# Nanobody edits against an HTH marR-type domain-containing protein

Target, from Pseudomonadota: MPDRARDKRTETASEGGAERLNELIGFHLRQASIFDLQGALSALAPTELRTVPVSVLMCIVEHPGLSAADTCRRLRIKRANIVPILSDLEKRGLIYRETDPGDQRIQHLFPTPEGAQTARTAFAALVAHEDRLLARLDPSERAMLRTLLTKIWQQS

Starting nanobody (VHH): EVQLVESGGGLVQPGGSLTLSCAASGSTFSSLHMAWYRQAPGKKRELVAAVSRSGITYYMDSVKGRFTISRDNAKNSVYLQMNSLRAEDTAVYYCAAVKLSSDGGGKTYWGQGTLVTVSS

Predicted structure:
């Protein structure tokens, strides 16, 4: 196993462009995001749901009776993107729909008990994944990271 | 076709308890998800609690720890035990049965409702 020194010399001898990328916070945000997504998908694998479908399911569990349009507005996703997600959740028995009594074009979305349980399981798996992802950070560093990230994307 | 008949509503003091019952007929009860909804005057009907065919339960946040839904497949019945009742629990309570199809759609059948009034 003689490859330890070779990797070090290769990295330090690389072109300055790779070292200049390390100066950009955006590069590190992207690298961290890749690790997060890969771990999240692995953590959710037993549920067979990806992160956006989990968000849709959780929204319905927290707010039973929302329409698809309301769900899109709340999660800031396009109507075309939610249609296949809702169809799949329905086929899995995790949600059901009920036609609005005053307007047959409106469908209200409700969780099944299985849907609510799946949402809890998925969220718990994501929390456990995040604990592993952030294991090198102490509680104060985690709190600061959350604060700084929300300042970046939550703009008035 | 599913028919649902609720009972057990009434007037109760704050902090009191009631048990609602719902008897189902017309379809295989064990194949249905059962739920309780409620509707206060001028408000939308809201999902209170549900129990699946396999006994998995759901509760709205405001009733967790106070209400318990249960089912008895031998008696084709679903129950809602309501404890620590509050004025805001005043509503007409509806039993509902949800029949899920293999295509992922659902059909909801409703009872007539039973009034629960919580006042001192």
């Amino acid at each position: 196993m003689p490859d330890r020194a070779r990797d070090k010399r290769t990295e330090t001898a690389s072109e300055g462009g790779a070292e200049r990328l390390n100066e950009l916070i955006g590069f590190h945000l992207r690298q961290a995001s890749i690790f997060d997504l890969q771990g999240a998908l692995s953590a959710l694998a037993p549920t067979e749901l990806r992160t956006v479908p989990v968000s849709v399911l959780m929204c319905i569990v927290e707010h039973p009776g929302l329409s698809a349009a309301d769900t899109c507005r709340r999660l800031r996703i396009k109507r075309a993107n939610i249609v296949p997600i809702l169809s799949d959740l329905e086929k899995r028995g995790l949600i059901y729909r009920e036609t609005d009594p005053g307007d047959q074009r409106i469908q209200h979305l409700f969780p099944t008990p299985e849907g609510a349980q799946t949402a809890r399981t998925a969220f718990a798996a994501l929390v456990a994944h995040e604990d592993r992802l952030l294991a090198r950070l102490d509680p104060s560093e985690r709190a600061m990271l959350r604060t700084l990230l929300t300042k970046i994307w939550q703009q008035s | 076709e599913v028919q649902l008949v609720e009972s057990g509503g009434g007037l109760v003091q704050p902090g009191g308890s009631l048990t609602l019952s719902c008897a189902a007929s017309g379809s295989t009860f064990s194949s249905l998800h059962m739920a309780w909804y409620r509707q206060a005057p001028g408000k939308k009907r809201e999902l209170v609690a549900a129990v699946s065919r396999s006994g998995i339960t759901y509760y709205m946040d405001s009733v967790k720890g106070r209400f318990t839904i249960s089912r008895d497949n031998a008696k084709n019945s679903v129950y809602l035990q309501m404890n620590s009742l509050r004025a805001e629990d005043t509503a007409v309570y509806y039993c509902a049965a949800v029949k899920l199809s293999s295509d992922g759609g659902g059909k909801t059948y409703w009872g007539q409702g039973t009034l629960v009034t919580v006042s001192s």

The site spans target strand residues Y96, R97, E98, F110 and P111, a helical stretch from P113 to R120, and loop residue P64. Initially, the binder's CDR2 covers the helix, CDR3 meets target Y96 and E98, and framework residues Y37 and L47 add support.

Numbering is sequential along each chain. All structures and binding changes are computed, and none is confirmed by measurement.

## V98M

Is V98M predicted to help or harm binding?

Result: It harms predicted binding. In CDR3, V98 rests against target Y96, whereas the methionine mutant cannot be placed reliably. A longer, flexible chain probably fits beside the ring less well than compact valine.

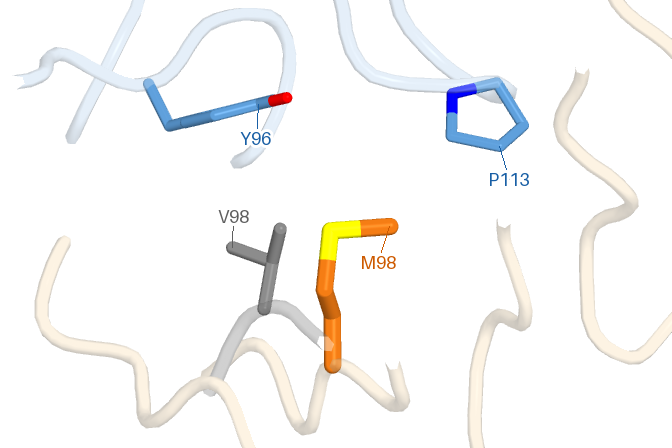
V98M with target Y96 and P113, showing the old side chain in gray, the new in orange and target residues in blue. Dashes in these pictures mark polar contacts in a single prediction; the text follows the consensus of the predictions, so the two can differ.

## Y58M

What does Y58M do to the modelled strength of the complex?

Result: It strengthens the modelled complex and is carried forward. This CDR2 position loses its hydrogen bond to the backbone of target V61 but still packs against P111, P113 and A116. Flexible methionine may suit that nonpolar patch better than a rigid ring. Elsewhere, binder S54 gains a hydrogen bond to target E114, and binder M60 meets target P64.

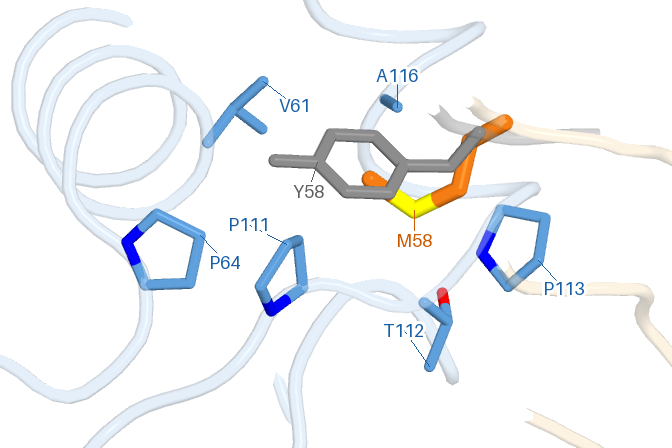
Y58M with target V61, P111, P113 and A116.

## V98W

How does V98W compare with the best design so far in predicted affinity?

Result: Its predicted affinity falls short. Valine's contact with target Y96 gives way to an uncertain binding arrangement. Tryptophan can stack with tyrosine but may be too bulky here.

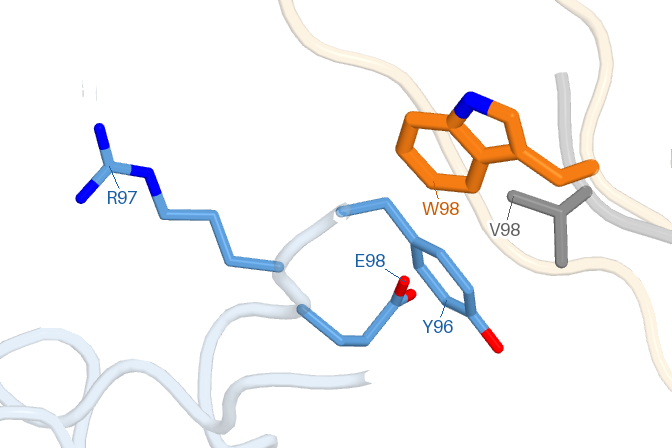
V98W laid onto the earlier design's pose, with target Y96, R97 and E98.

## G106Y

Is the G106Y mutant worth pursuing for binding?

Result: No, it is predicted to bind far worse. G106 in CDR3 only grazes target E90, and the mutant finds no convincing placement. The loop may need glycine's small size or backbone freedom.

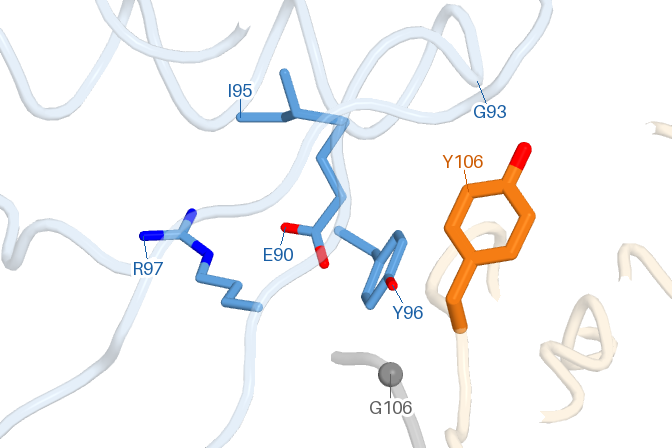
G106Y with target E90, Y96 and R97.

## L100I

Should we expect L100I to help or harm binding?

Result: It helps predicted binding and is kept alongside Y58M. Leucine at this CDR3 position only brushes target Y96 and T112, while isoleucine packs against Y96. Branching nearer the backbone may present its nonpolar surface to the ring more effectively.

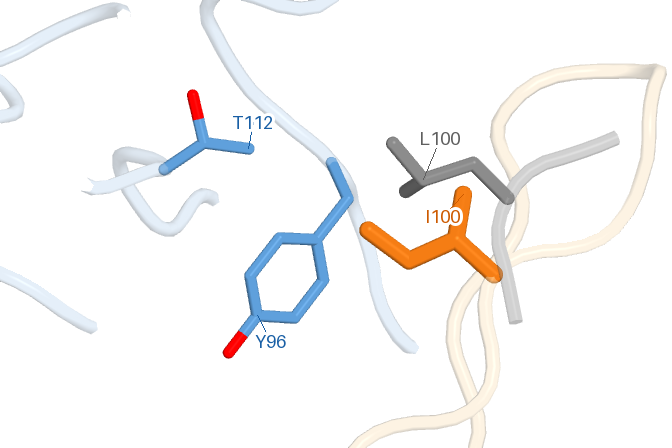
L100I with target Y96 and T112.

## G104L

What does G104L do to predicted binding strength?

Result: It greatly weakens predicted binding. G104 in CDR3 lightly touches target E90, Y96 and R97. The leucine mutant has no dependable pose, so contacts cannot explain the loss.

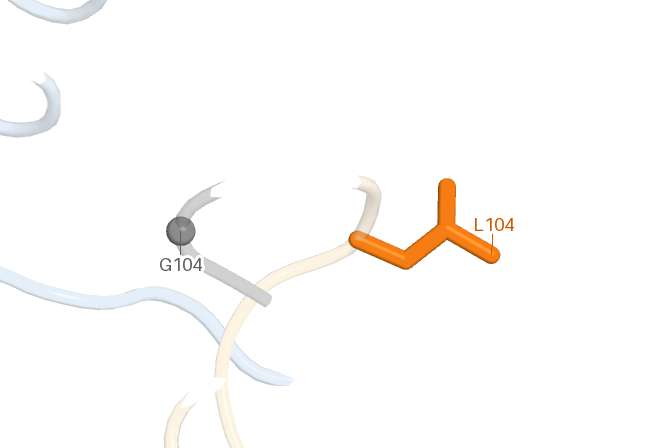
G104L laid onto the earlier design's pose, with no target residue close enough to draw.

## V98G

How does the expected affinity of V98G compare with that of the best design so far?

Result: It is predicted to fall far short. Glycine removes the side chain that meets target Y96, and the docking becomes uncertain. Since larger residues also lose, valine's size appears well matched to this space.

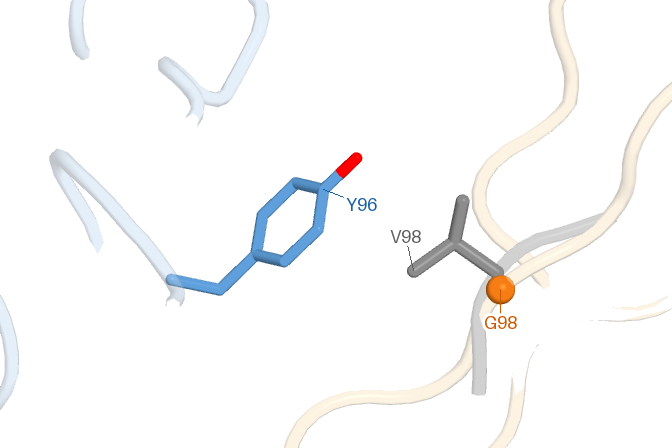
V98G laid onto the earlier design's pose, with target Y96.

## G104D

For binding, is G104D worth taking further?

Result: No, its computed binding is far worse. Glycine's light contacts with target E90, Y96 and R97 give way to no trustworthy arrangement. Aspartate adds negative charge, but neutral leucine also loses, so charge alone is an unlikely explanation.

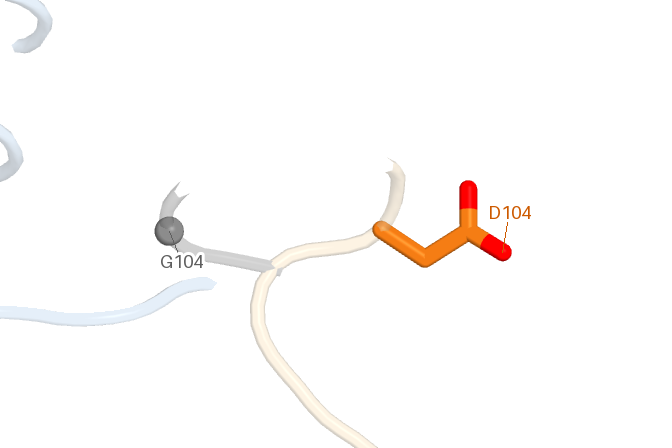
G104D laid onto the earlier design's pose, with no target residue near enough to show.

## S52W

Does S52W help or harm modelled binding?

Result: It harms modelled binding severely. S52 in CDR2 lies against target P113 and hydrogen-bonds to E114. The mutant cannot be positioned with confidence, plausibly because tryptophan removes the hydroxyl and crowds the helix.

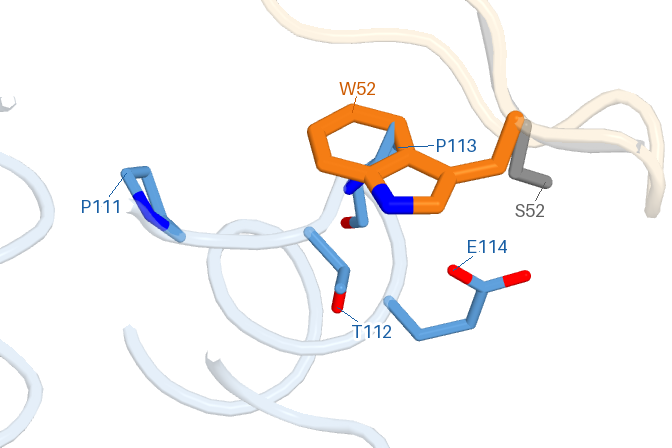
S52W laid onto the earlier design's pose, with target P111 through E114.

## H33Q

What effect does H33Q have on the computed strength of the complex?

Result: It strengthens the computed complex and joins Y58M/L100I. Histidine in CDR1 only skims target T112 and E114, whereas glutamine packs against P113, perhaps because it is more flexible than a ring. Binder G104 also gains a backbone-to-backbone hydrogen bond with target R97.

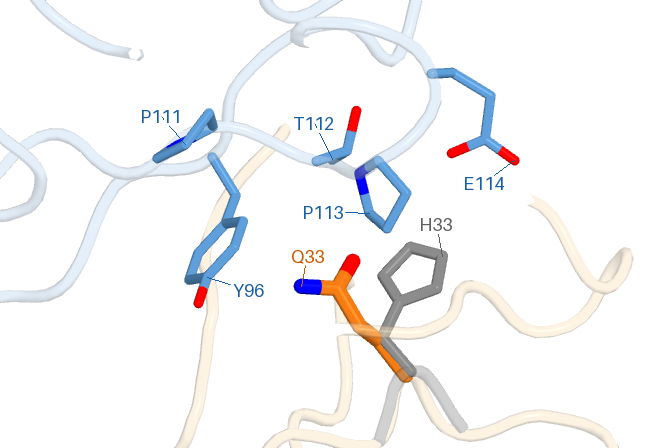
H33Q with target T112, P113 and E114.

## A50V

Where does A50V stand against the best design so far in predicted affinity?

Result: Its predicted affinity is far lower. A50 in CDR2 now makes only marginal contact with target P113, and valine leaves the pose unresolved. Light contact need not mean spare room: two extra methyl groups may crowd this position.

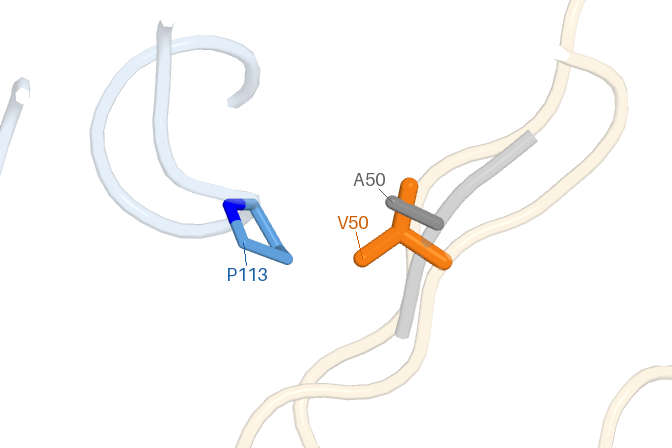
A50V with target P113.

## S52E

Is S52E an edit to pursue for binding?

Result: No, it is expected to bind far worse. Serine's contacts with target P113 and E114 give way to an uncertain pose. Glutamate might repel E114, though the loss with tryptophan suggests that size or the missing hydroxyl also matters.

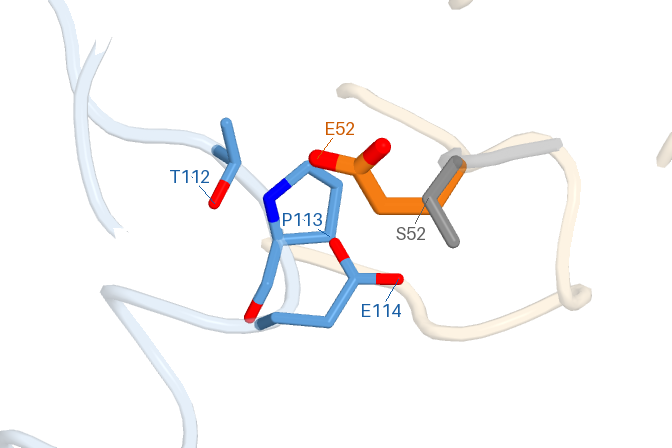
S52E laid onto the earlier design's pose, with target T112, P113 and E114.

## T108Q

Is T108Q expected to help or harm binding?

Result: It greatly harms predicted binding. T108 in CDR3 hydrogen-bonds to target E98 through both backbone and side chain. Glutamine retains both kinds of bond and adds packing against target Y96 and E98, so the contacts do not explain the loss.

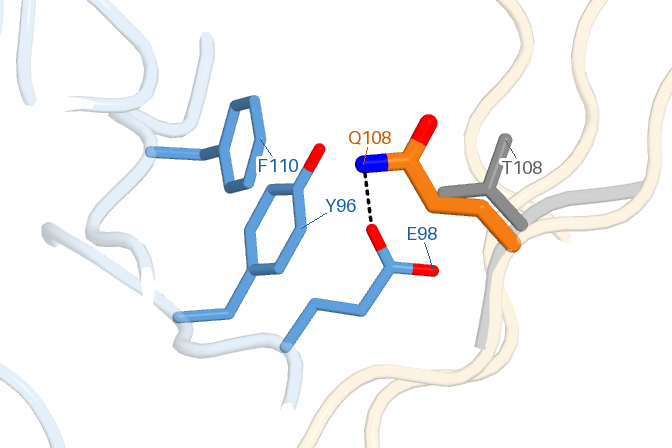
T108Q with target Y96, E98 and F110.

## G104Y

What does G104Y do to the predicted strength of the complex?

Result: Nothing notable is predicted, so glycine stays. Its backbone hydrogen bond with target R97 becomes a glancing contact. Why tyrosine is tolerated when leucine and aspartate are not is unclear, although those mutants also lack H33Q.

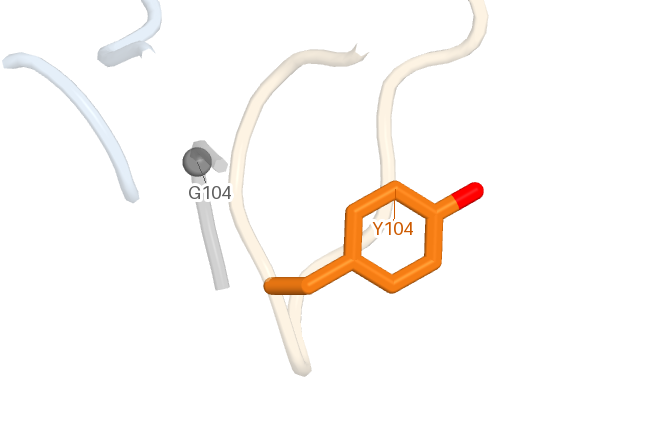
G104Y with the old binder laid onto the new pose and no target residue close enough to draw.

## M58F

How does M58F compare in modelled affinity with the best design so far?

Result: Its modelled affinity falls far short. Phenylalanine retains target P113 and A116 but loses P111. Target R120 gains a hydrogen bond from binder Y59's backbone and a salt bridge with binder D61, yet these do not compensate. Methionine outperforms both aromatic residues tried here, suggesting that flexibility matters.

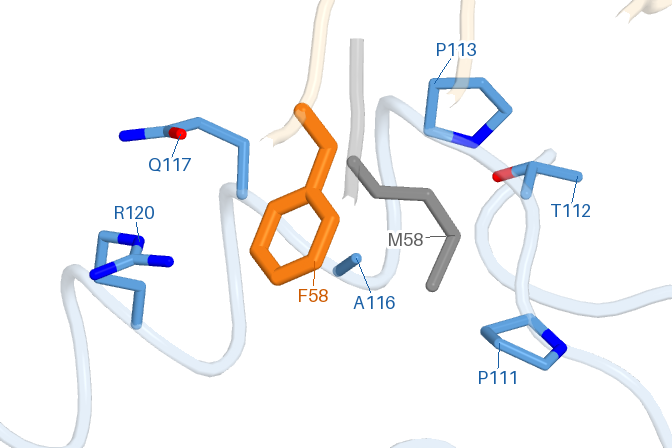
M58F with target P111, P113, A116 and R120.

## I56V

Is the I56V mutant worth pursuing?

Result: Not for binding, which is predicted to be about the same, so isoleucine stays. Both side chains at this CDR2 position contact target P113, E114 and Q117, suggesting that isoleucine's extra carbon contributes little.

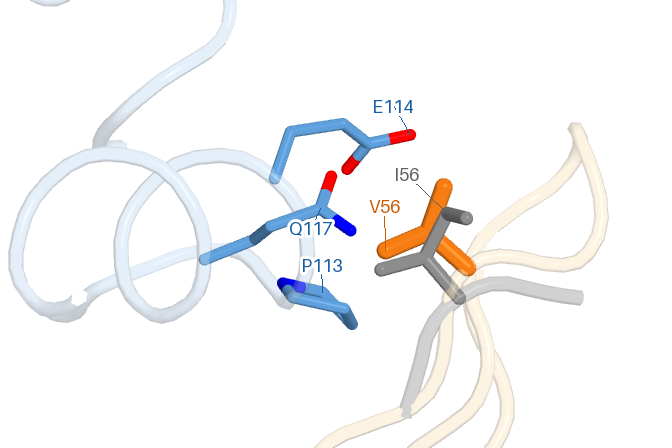
I56V with target P113, E114 and Q117.

## S52N

Does S52N help or harm computed binding?

Result: It harms computed binding greatly. Serine's fit against target P113 and E114 gives way to no reliable placement. Asparagine can also donate hydrogen bonds, so the position seems to need serine's size and geometry.

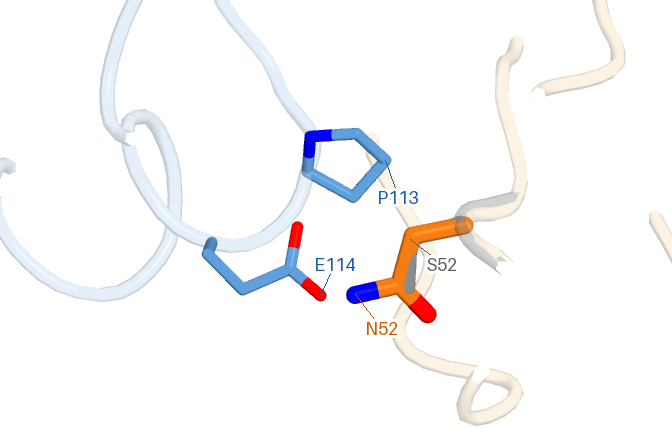
S52N laid onto the earlier design's pose, with target P113 and E114.

## Q33F

What does Q33F do to expected binding strength?

Result: It greatly weakens predicted binding. Phenylalanine keeps glutamine's contact with target P113 and adds T112, but binder M58 loses target P111. The ring may disturb neighboring packing.

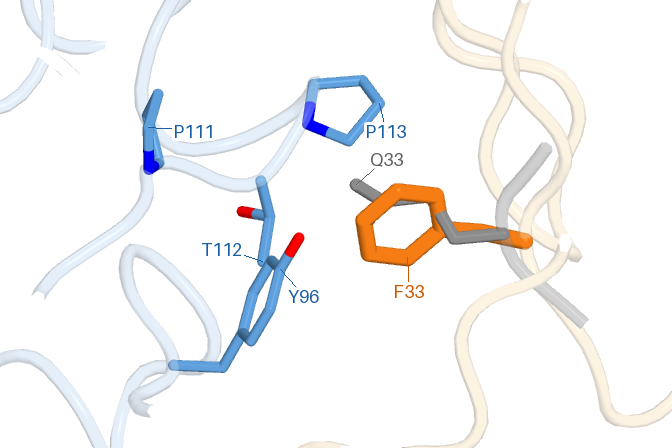
Q33F with target P111, T112 and P113.

## The best design and what the target wants

The best design is H33Q/Y58M/L100I. It is predicted to bind far better than the start, with moderate confidence in its modelled interface.

Final sequence: EVQLVESGGGLVQPGGSLTLSCAASGSTFSSLQMAWYRQAPGKKRELVAAVSRSGITMYMDSVKGRFTISRDNAKNSVYLQMNSLRAEDTAVYYCAAVKISSDGGGKTYWGQGTLVTVSS

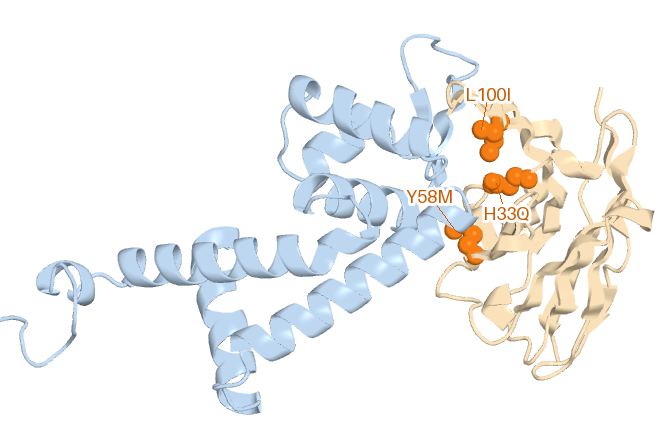
The final complex, with the target pale blue, the binder pale orange and the H33Q/Y58M/L100I side chains as orange spheres.

Around target P113, the predictions favor flexible glutamine at binder position 33, methionine at 58, small alanine at 50, and isoleucine or valine at 56. Binder S52 and S54 supply hydrogen bonds to target E114, while nonpolar framework residues L47 and M60 cover target P64.

Along the strand, they favor the branched, nonpolar side chains of binder V98 and I100 against target Y96. The backbone of binder D103, G104 and G106 hydrogen-bonds to target R97, and binder T108 to target E98.

The predictions argue against rings at binder positions 33 and 58, larger residues at 50, 52, 106 and 108, much larger or smaller ones at 98, and leucine or aspartate at 104. Added contacts alone do not ensure better predicted binding.